Substitutions in an antibody Fv designed against a CARD domain-containing protein

The target was a CARD domain-containing protein from Myripristis murdjan, possibly a single domain of it.

Target sequence: DKKLRAARTAFINRTSRPVLDALLDELLKLKIINNREMETVRAQPRTEKAQELIDMVINKGAAASSLMITVFCELDPFLSTELNISFYLVLVLQTVPSL

Starting Fv, numbered sequentially along each chain: VH: EVQLQESGPSLVKPSQTLSLTCSVTGDSLTSGSWNWIRKFPGNKLEYMGYINAAGVIDYNPSLKSRISITRDTSKNQYYLQLNSVTTEDTATYYCARLRLLSPDHYWGQGTTLTVSS VL: DVLMTQTPLSLPVSLGDQASISCRSSQSLVFIDGVSALEWYLQKPGQSPKLLIYKASERASGVPDRFSGSGSGTDFTLKISRVEAEDLGVYYCFQLRHTPRTFGAGTKLELK

Folding the sequences together gives this model.
Amino acid sequence: DKKLRAARTAFINRTSRPVLDALLDELLKLKIINNREMETVRAQPRTEKAQELIDMVINKGAAASSLMITVFCELDPFLSTELNISFYLVLVLQTVPSL
Amino acid sequence: EVQLQESGPSLVKPSQTLSLTCSVTGDSLTSGSWNWIRKFPGNKLEYMGYINAAGVIDYNPSLKSRISITRDTSKNQYYLQLNSVTTEDTATYYCARLRLLSPDHYWGQGTTLTVSS
Amino acid sequence: DVLMTQTPLSLPVSLGDQASISCRSSQSLVFIDGVSALEWYLQKPGQSPKLLIYKASERASGVPDRFSGSGSGTDFTLKISRVEAEDLGVYYCFQLRHTPRTFGAGTKLELK
Repeated sequence: DKKLRAARTAFINRTSRPVLDALLDELLKLKIINNREMETVRAQPRTEKAQELIDMVINKGAAASSLMITVFCELDPFLSTELNISFYLVLVLQTVPSL
Repeated sequence: EVQLQESGPSLVKPSQTLSLTCSVTGDSLTSGSWNWIRKFPGNKLEYMGYINAAGVIDYNPSLKSRISITRDTSKNQYYLQLNSVTTEDTATYYCARLRLLSPDHYWGQGTTLTVSS
Repeated sequence: DVLMTQTPLSLPVSLGDQASISCRSSQSLVFIDGVSALEWYLQKPGQSPKLLIYKASERASGVPDRFSGSGSGTDFTLKISRVEAEDLGVYYCFQLRHTPRTFGAGTKLELK
């Protein structure tokens, strides 16, 4: 679905470095990521940081993805509202079955 | 354990600027959202705004022309300024750390500020 | 802004009574996984607000089970099965789904 792909793309392209850094810190505190993963992602330029972060969390499963979305919506309420990002990311996780 | 403590003057004259400090211990300002709330005489609560871990700020639109929320992460403090106060700004002011969909909330003790000539 | 309407604004009770407080929001508070971002607070004189319920129905740590929250979307209820003296004070609903975050006007639970 075009709307579902747009949410991931918008996160990667539009999330600011301060929001990404705060998101990483919170995910570490919640133990969704570990110190090794944090070191790898934090040093990267903004766009690669955003891409690696979202893809890493998606690969960790639905519970980790939901926590990331909750934290992101609190950190950037304007972008998340503008793109309805929480709704579309939840739909992607629930509708990405093996066919 | 996270603790918050409000500080600042207890009396401000009309037309002046109200300035308050929230000092935080037990966690960094880089986690959660850092809020100001006030309680008027008569028990009405008003949410004033926040600065979150990323430095993103949002204000209650009713206060947008007068309010400023800032922080100093090196001192682990965040601040409230409210310009052009009137007696209607007399209230108890609270700082609070709130978190969406979580019981992980912390409130300061509150500080009463009176606007009077 | 999301308007939060609490009823009643004053609720006189006798100790041991059941109490029920309603909160209605002008917009849906539903968030991810169908959970509503609605909280209930109690504020006693001279104290800071204390969280009782989050996610509309989840009790915060240390809150007695005589408190229960229910509802979803736009209609929410707080119930106290047997009012004790320590339950007296002002109850607020609070929404965190929409910016700015907003409180209800409060319900004063007081002795008859």

All structures and binding effects described here were computed, not measured.

The first mutant had phenylalanine in place of H:Ile57 and valine in place of L:Ile32 (H: and L: mark the antibody's heavy and light chains; target residues have no prefix). H:Ile57 had only grazed Phe78, while L:Ile32 packed against Ser66 and Ile69. Predicted affinity was about level, so the starting design remained the current lead. The phenylalanine found no stable partner, and the shorter valine kept Ser66 but lost Ile69, a contact that seemed dispensable here.

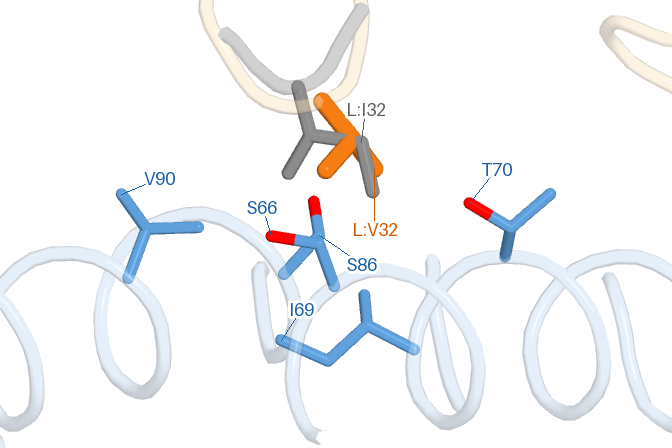
Valine in place of L:Ile32 near Ser66 and Ile69, with the old side chain gray, the new one orange and target residues blue. Dashes in these pictures mark polar contacts in a single prediction; the text follows the consensus of the predictions, so the two can differ.

The next mutant put asparagine in place of H:Leu98 and glutamine in place of H:Arg99, both in CDR-H3. The leucine had brushed Glu74, and the arginine formed a salt bridge with Glu26. The pair amounted to a downgrade in predicted binding and was dropped. No reliable pose emerged. Neutral glutamine cannot replace an ion pair, which offers one explanation, though the polar asparagine may also have unsettled the loop.

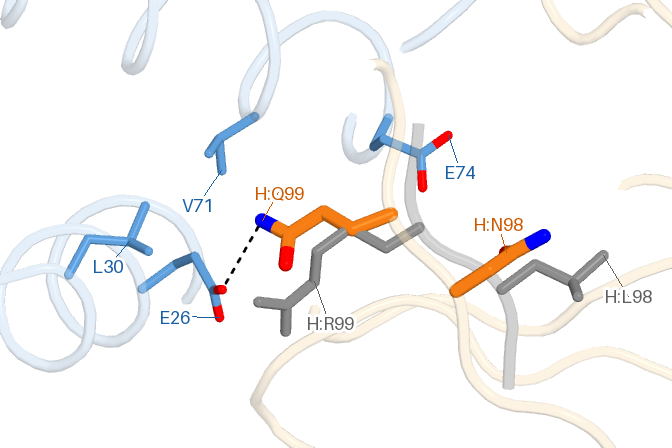
Glutamine in place of H:Arg99 and asparagine in place of H:Leu98, with Glu26 and Glu74.

Leucine in place of H:Asn52 was combined with tyrosine in place of H:Leu100. The asparagine had hydrogen-bonded to the backbone of Glu74 and Leu75 and rested on Leu75; H:Leu100 packed on Thr70 and bonded to Glu74 through its own backbone. This mutant was predicted to engage the target far less strongly than the current lead, and could not be placed with confidence. A leucine side chain cannot hydrogen-bond, and tyrosine may have been too large beside Thr70.

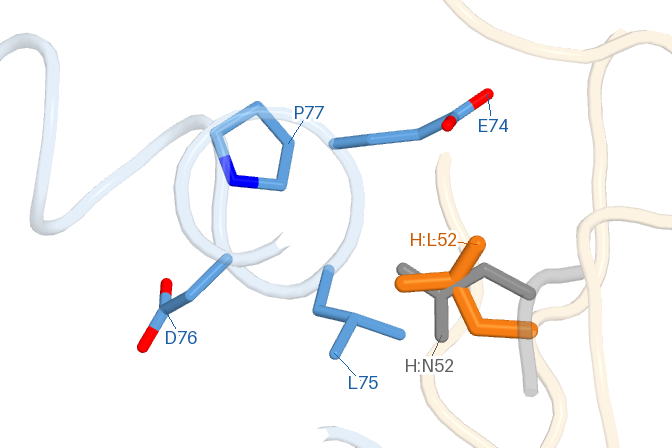
Leucine in place of H:Asn52, laid onto the earlier design's pose beside Glu74 and Leu75.

Then came asparagine in place of H:Gly32, which lay at the edge of Glu26, with histidine in place of H:Leu100, the partner of Thr70 and Glu74. The computed effect was strongly unfavorable, again without a trustworthy pose. Both rings tried at H:100 had now accompanied large losses, suggesting a preference for an aliphatic side chain, although neither was tested alone.

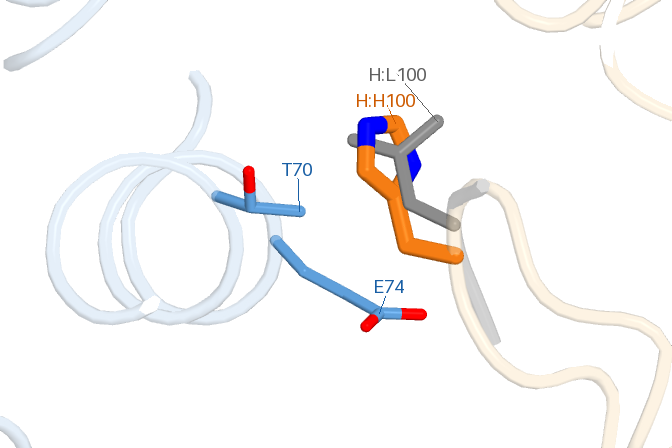
Histidine in place of H:Leu100, laid onto the earlier design's pose near Thr70 and Glu74.

Lysine in place of H:Asn52 altered only the residue bonded to the backbone of Glu74 and Leu75. Predicted affinity fell sharply, and the binding geometry became uncertain. With the leucine result, this suggested that the site needed a short polar group. Lysine can donate hydrogen bonds, but its long chain would probably overshoot a backbone so close at hand.

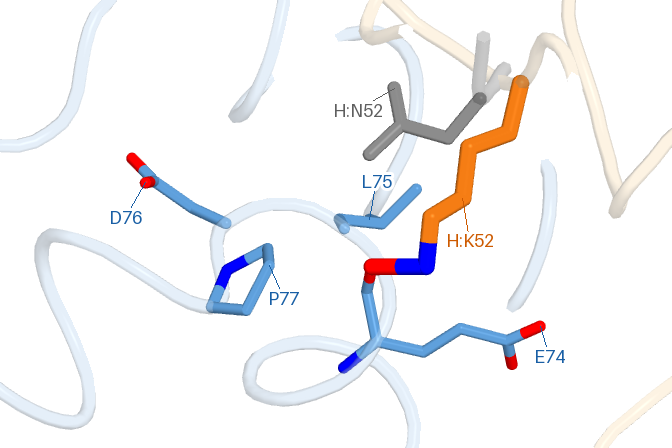
Lysine in place of H:Asn52, with target residues Glu74 to Pro77.

In the light chain, tyrosine in place of L:Phe31 was paired with glycine in place of L:Thr99. The phenylalanine had packed on Cys73, and the threonine just reached Pro77. Modelled binding took a step down, and the mutant was set aside. With no dependable pose the cause stayed open: the added hydroxyl may have suited a nonpolar contact poorly, or glycine may have loosened CDR-L3.

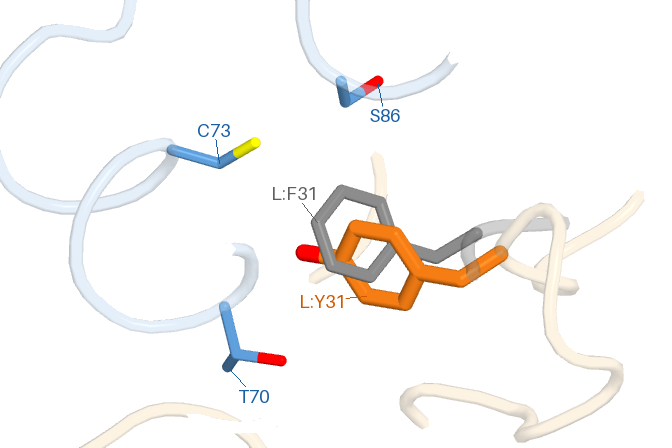
Tyrosine in place of L:Phe31, with Thr70, Cys73 and Ser86.

A CDR-H1 mutant carried arginine in place of H:Thr30, which had no lasting target contact, and threonine in place of H:Ser31, which hydrogen-bonded to Glu26 and leaned on Lys29. It was predicted to hold the target more strongly and became the current lead. H:Arg30 only skimmed Asp25, whereas H:Thr31 packed on Asp25, Glu26 and Lys29 and now hydrogen-bonded to Lys29. Threonine's extra methyl and arginine's charge near an acidic patch could each have helped.

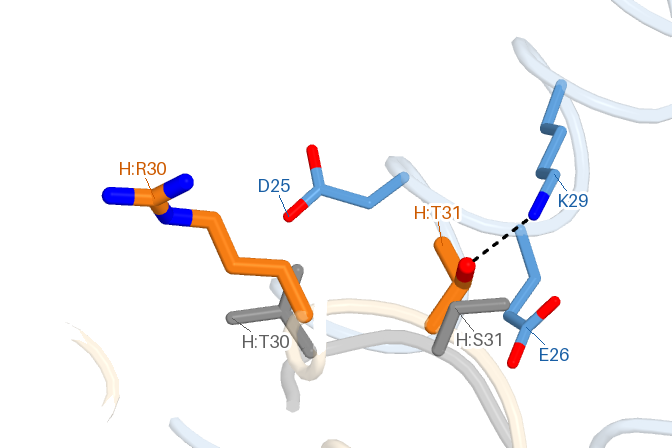
Threonine in place of H:Ser31 and arginine in place of H:Thr30, with Asp25, Glu26 and Lys29.

On that background, alanine in place of H:Thr31 came with threonine in place of L:Asp33. H:Thr31 had the contacts just described, while the aspartate hydrogen-bonded to Ser66 and, through its backbone, to Tyr88. The change was unfavorable in the prediction and was not kept. Alanine scarcely reached Glu26 and Lys29, and L:Thr33 merely packed on Tyr88. Losing hydrogen bonds at both sites probably accounted for the decline.

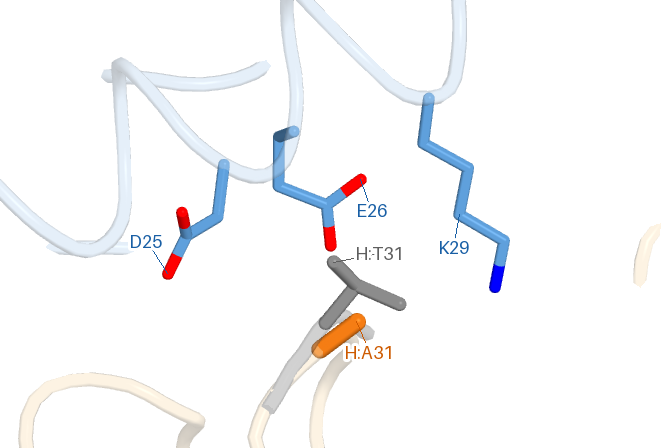
Alanine in place of H:Thr31, with Asp25, Glu26 and Lys29.

Arginine in place of L:Thr99 changed a residue that made no consistent target contact in the current lead. Predicted affinity rose, and this mutant took over as the current lead. The arginine packed on Pro77 and Phe78. H:Val56 and H:Asp58 also settled against Phe78, and H:Tyr50 gained a hydrogen bond to the Glu74 backbone. The long side chain apparently bridged a gap that threonine could not, helping CDR-H2 seat on the same patch.

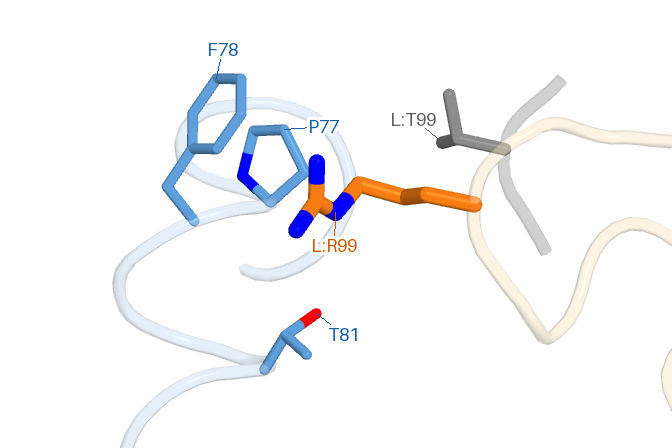
Arginine in place of L:Thr99, with Pro77, Phe78 and Thr81.

Lysine in place of H:Thr31 was then tried with tyrosine in place of H:Ser33. The threonine had lain across Asp25, Glu26 and Lys29, and the serine lightly touched Glu74. This was a severe downgrade to predicted binding and gave no credible pose. Lysine would have brought a positive charge toward Lys29, and tyrosine may have crowded the space beside Glu74.

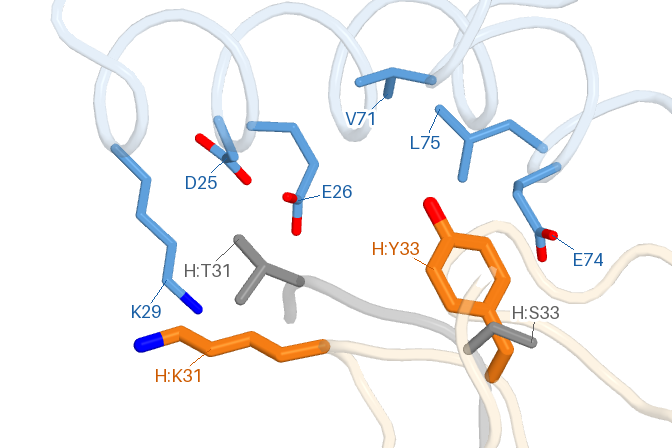
Lysine in place of H:Thr31 and tyrosine in place of H:Ser33, with Glu26, Lys29, Glu74 and Leu75.

Another mutant joined lysine in place of H:Thr31, the hydrogen-bond partner of Lys29, to leucine in place of L:Arg99, which covered Pro77 and Phe78. It was expected to bind much more weakly than the current lead. H:Lys31 sat close to Lys29, consistent with charge repulsion. The leucine kept Pro77 but not Phe78, and the bond from H:Tyr50 to Glu74 disappeared, so both sites may have contributed.

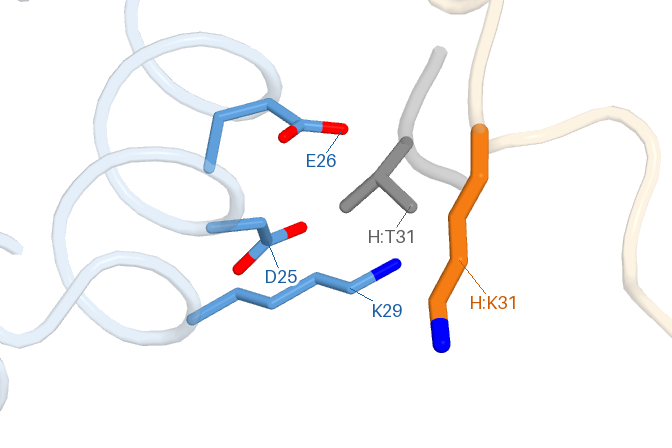
Lysine in place of H:Thr31, with Asp25, Glu26 and Lys29.

Histidine in place of H:Gly32 added a side chain where only the backbone had bonded to Glu26. It had no appreciable computed effect, and the current lead stood. The backbone bond survived, the ring packed on Lys29, and H:Arg99 no longer lay near that lysine's like charge. There was evidently room for a side chain, but the contacts did not explain why these apparent gains brought no benefit.

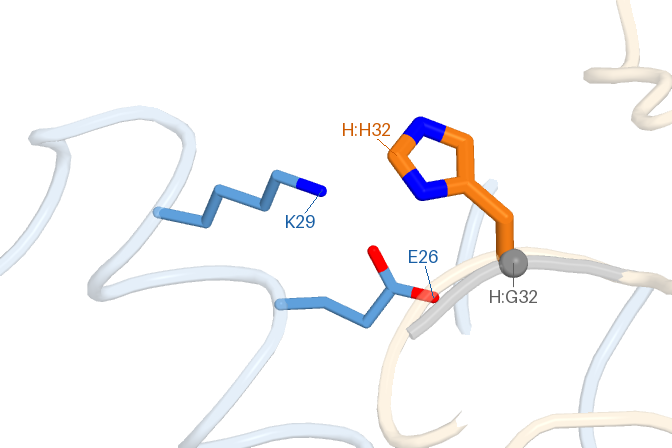
Histidine in place of H:Gly32, with Glu26 and Lys29.

Arginine in place of H:Tyr50 accompanied tyrosine in place of H:Leu101. H:Tyr50 had hydrogen-bonded to the Glu74 backbone, and the leucine packed on Thr70. Predicted affinity dropped steeply. Yet the arginine preserved the bond, the new tyrosine touched both Leu67 and Thr70, and L:Asp33 gained contacts with Ser66 and Thr70. The cost seemed to lie elsewhere: H:Leu100 lost its backbone bond to Glu74 and H:Thr31 its packing on Asp25 and Glu26, as though the larger residues had shifted the heavy chain.

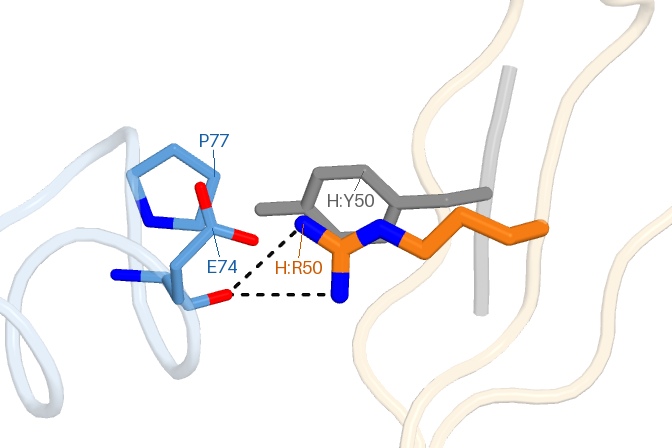
Arginine in place of H:Tyr50, with Glu74 and Pro77.

Serine was next put in place of both H:Thr31, which packed on Asp25, Glu26 and Lys29, and H:Asn52, which bonded to the backbone of Glu74 and Leu75. The pair was neutral for predicted binding and was not carried forward. H:Ser31 hydrogen-bonded to Glu26 and Lys29. H:Ser52 held only Leu75, but H:Ser33 picked up a bond to Glu74, H:Tyr50 packed on Pro77 and H:Val56 on Asp76. Small hydroxyl residues seemed acceptable at both sites, with these gains perhaps offsetting lost packing, including that of L:Ile32 on Val90.

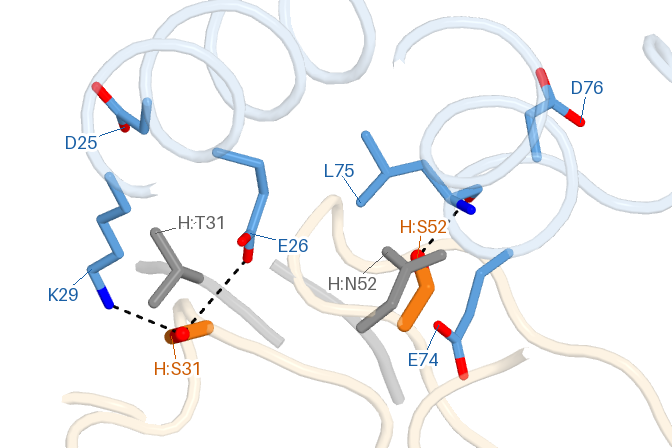
Serine in place of H:Thr31 and H:Asn52, with Glu26, Lys29, Glu74 and Leu75.

Serine in place of H:Asn52, the backbone partner of Glu74 and Leu75, was also combined with serine in place of L:Arg97, which barely reached Asn84. This mutant was predicted to engage the target more strongly and became the current lead. H:Ser52 bonded to the Leu75 backbone, H:Ser33 again bonded to Glu74, and H:Tyr50 and H:Val56 packed on Glu74 and Asp76. L:Ser97 made no steady contact, and H:Thr31 let go of Asp25 and Lys29. The smaller H:52 side chain may have let its neighbors approach, but its share of the gain could not be separated from that of L:Ser97.

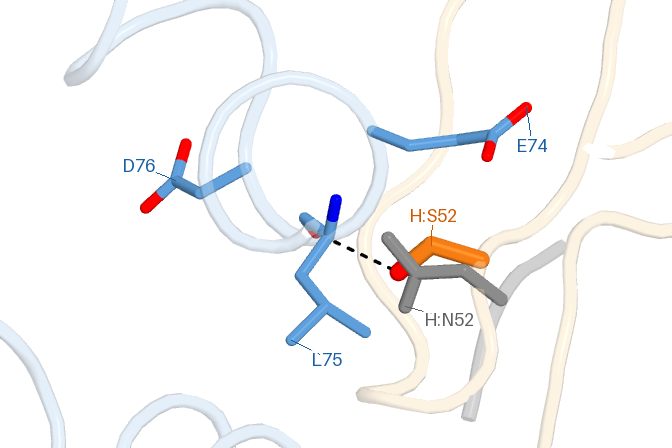
Serine in place of H:Asn52, with Glu74, Leu75 and Asp76.

Arginine in place of H:Gly32 changed a residue now only marginally in touch with Glu26. The modelled effect was unfavorable, and the substitution was discarded. The arginine made a salt bridge and a backbone hydrogen bond to Glu26, but also pressed against the positively charged Lys29, while H:Ser33 and H:Val56 lost packing on Glu74 and Asp76. Since the mostly uncharged histidine had been tolerated, arginine's charge or length probably outweighed its new ion pair.

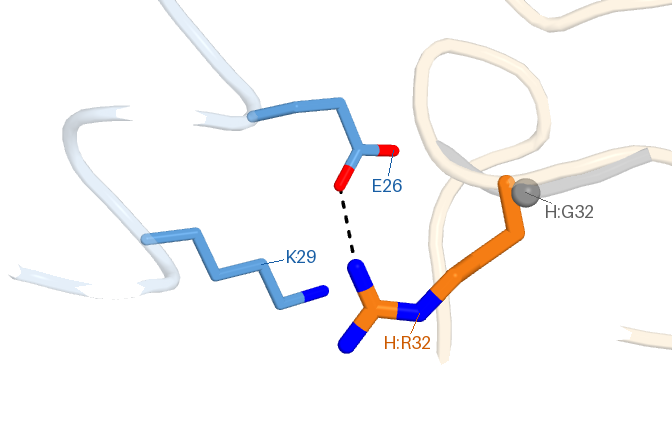
Arginine in place of H:Gly32, with Glu26 and Lys29.

Histidine in place of H:Gly32, beside Glu26, was paired with glycine in place of H:Ala53, which grazed Ala22 and Leu75. Predicted affinity was essentially unchanged, and the current lead was retained. The histidine bonded to Glu26 through its backbone, and the glycine remained as peripheral as alanine. H:Thr31 regained Lys29 and H:Arg99 formed a salt bridge with Glu74, while H:Tyr50 lost its packing there. Contacts appeared to have been rearranged without net benefit.

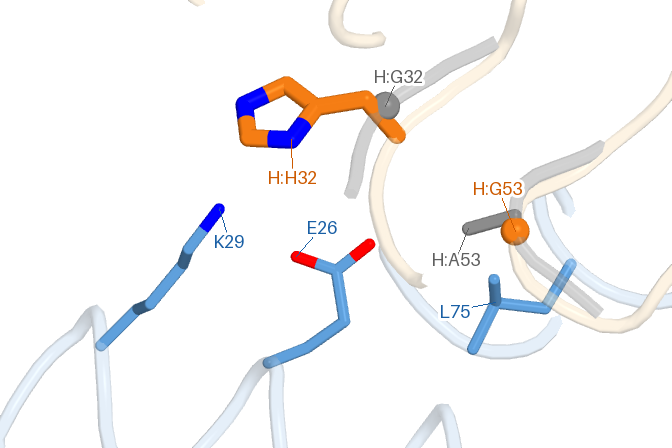
Histidine in place of H:Gly32 and glycine in place of H:Ala53, with Glu26, Lys29 and Leu75.

The best design overall therefore carried H:Arg30, H:Thr31, H:Ser52, L:Ser97 and L:Arg99. It was predicted to bind far better than the starting Fv, although its modelled interface was only moderately confident.

Final sequences: VH: EVQLQESGPSLVKPSQTLSLTCSVTGDSLRTGSWNWIRKFPGNKLEYMGYISAAGVIDYNPSLKSRISITRDTSKNQYYLQLNSVTTEDTATYYCARLRLLSPDHYWGQGTTLTVSS VL: DVLMTQTPLSLPVSLGDQASISCRSSQSLVFIDGVSALEWYLQKPGQSPKLLIYKASERASGVPDRFSGSGSGTDFTLKISRVEAEDLGVYYCFQLSHRPRTFGAGTKLELK

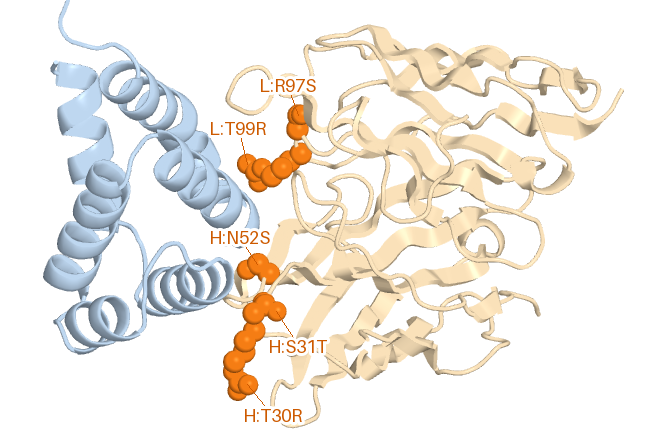
The whole final complex, with the target pale blue, the binder pale orange and side chains that differ from the start as orange spheres.

The predictions favored an interface centered on Glu74, held by a salt bridge from L:Arg101 and hydrogen bonds from H:Ser33, H:Tyr50 and the H:Leu100 backbone. Beside it, H:52 called for a short polar side chain, serine or asparagine, to meet the Leu75 backbone. Pro77 and Phe78 favored a long side chain at L:99, where arginine finally packed on Phe78 and bonded to Thr81, supported by H:Val56 and H:Asp58. Around Thr70 and Cys73, the preferred designs kept nonpolar H:Leu100, H:Leu101 and L:Phe31, with L:Asp33 bonded to Ser66 nearby. The oppositely charged Glu26 and Lys29 were matched by H:Arg99 and H:Asp27 respectively, with a small hydroxyl residue favored at H:31.

The predictions argued against lysine at H:31 or arginine at H:32, both close to Lys29, and against long or nonpolar residues at H:52. Aromatic replacements at H:33, H:100 and H:101 also looked risky, though they were tested only alongside other substitutions. Added contacts appeared to help most when the network around Glu74 stayed intact.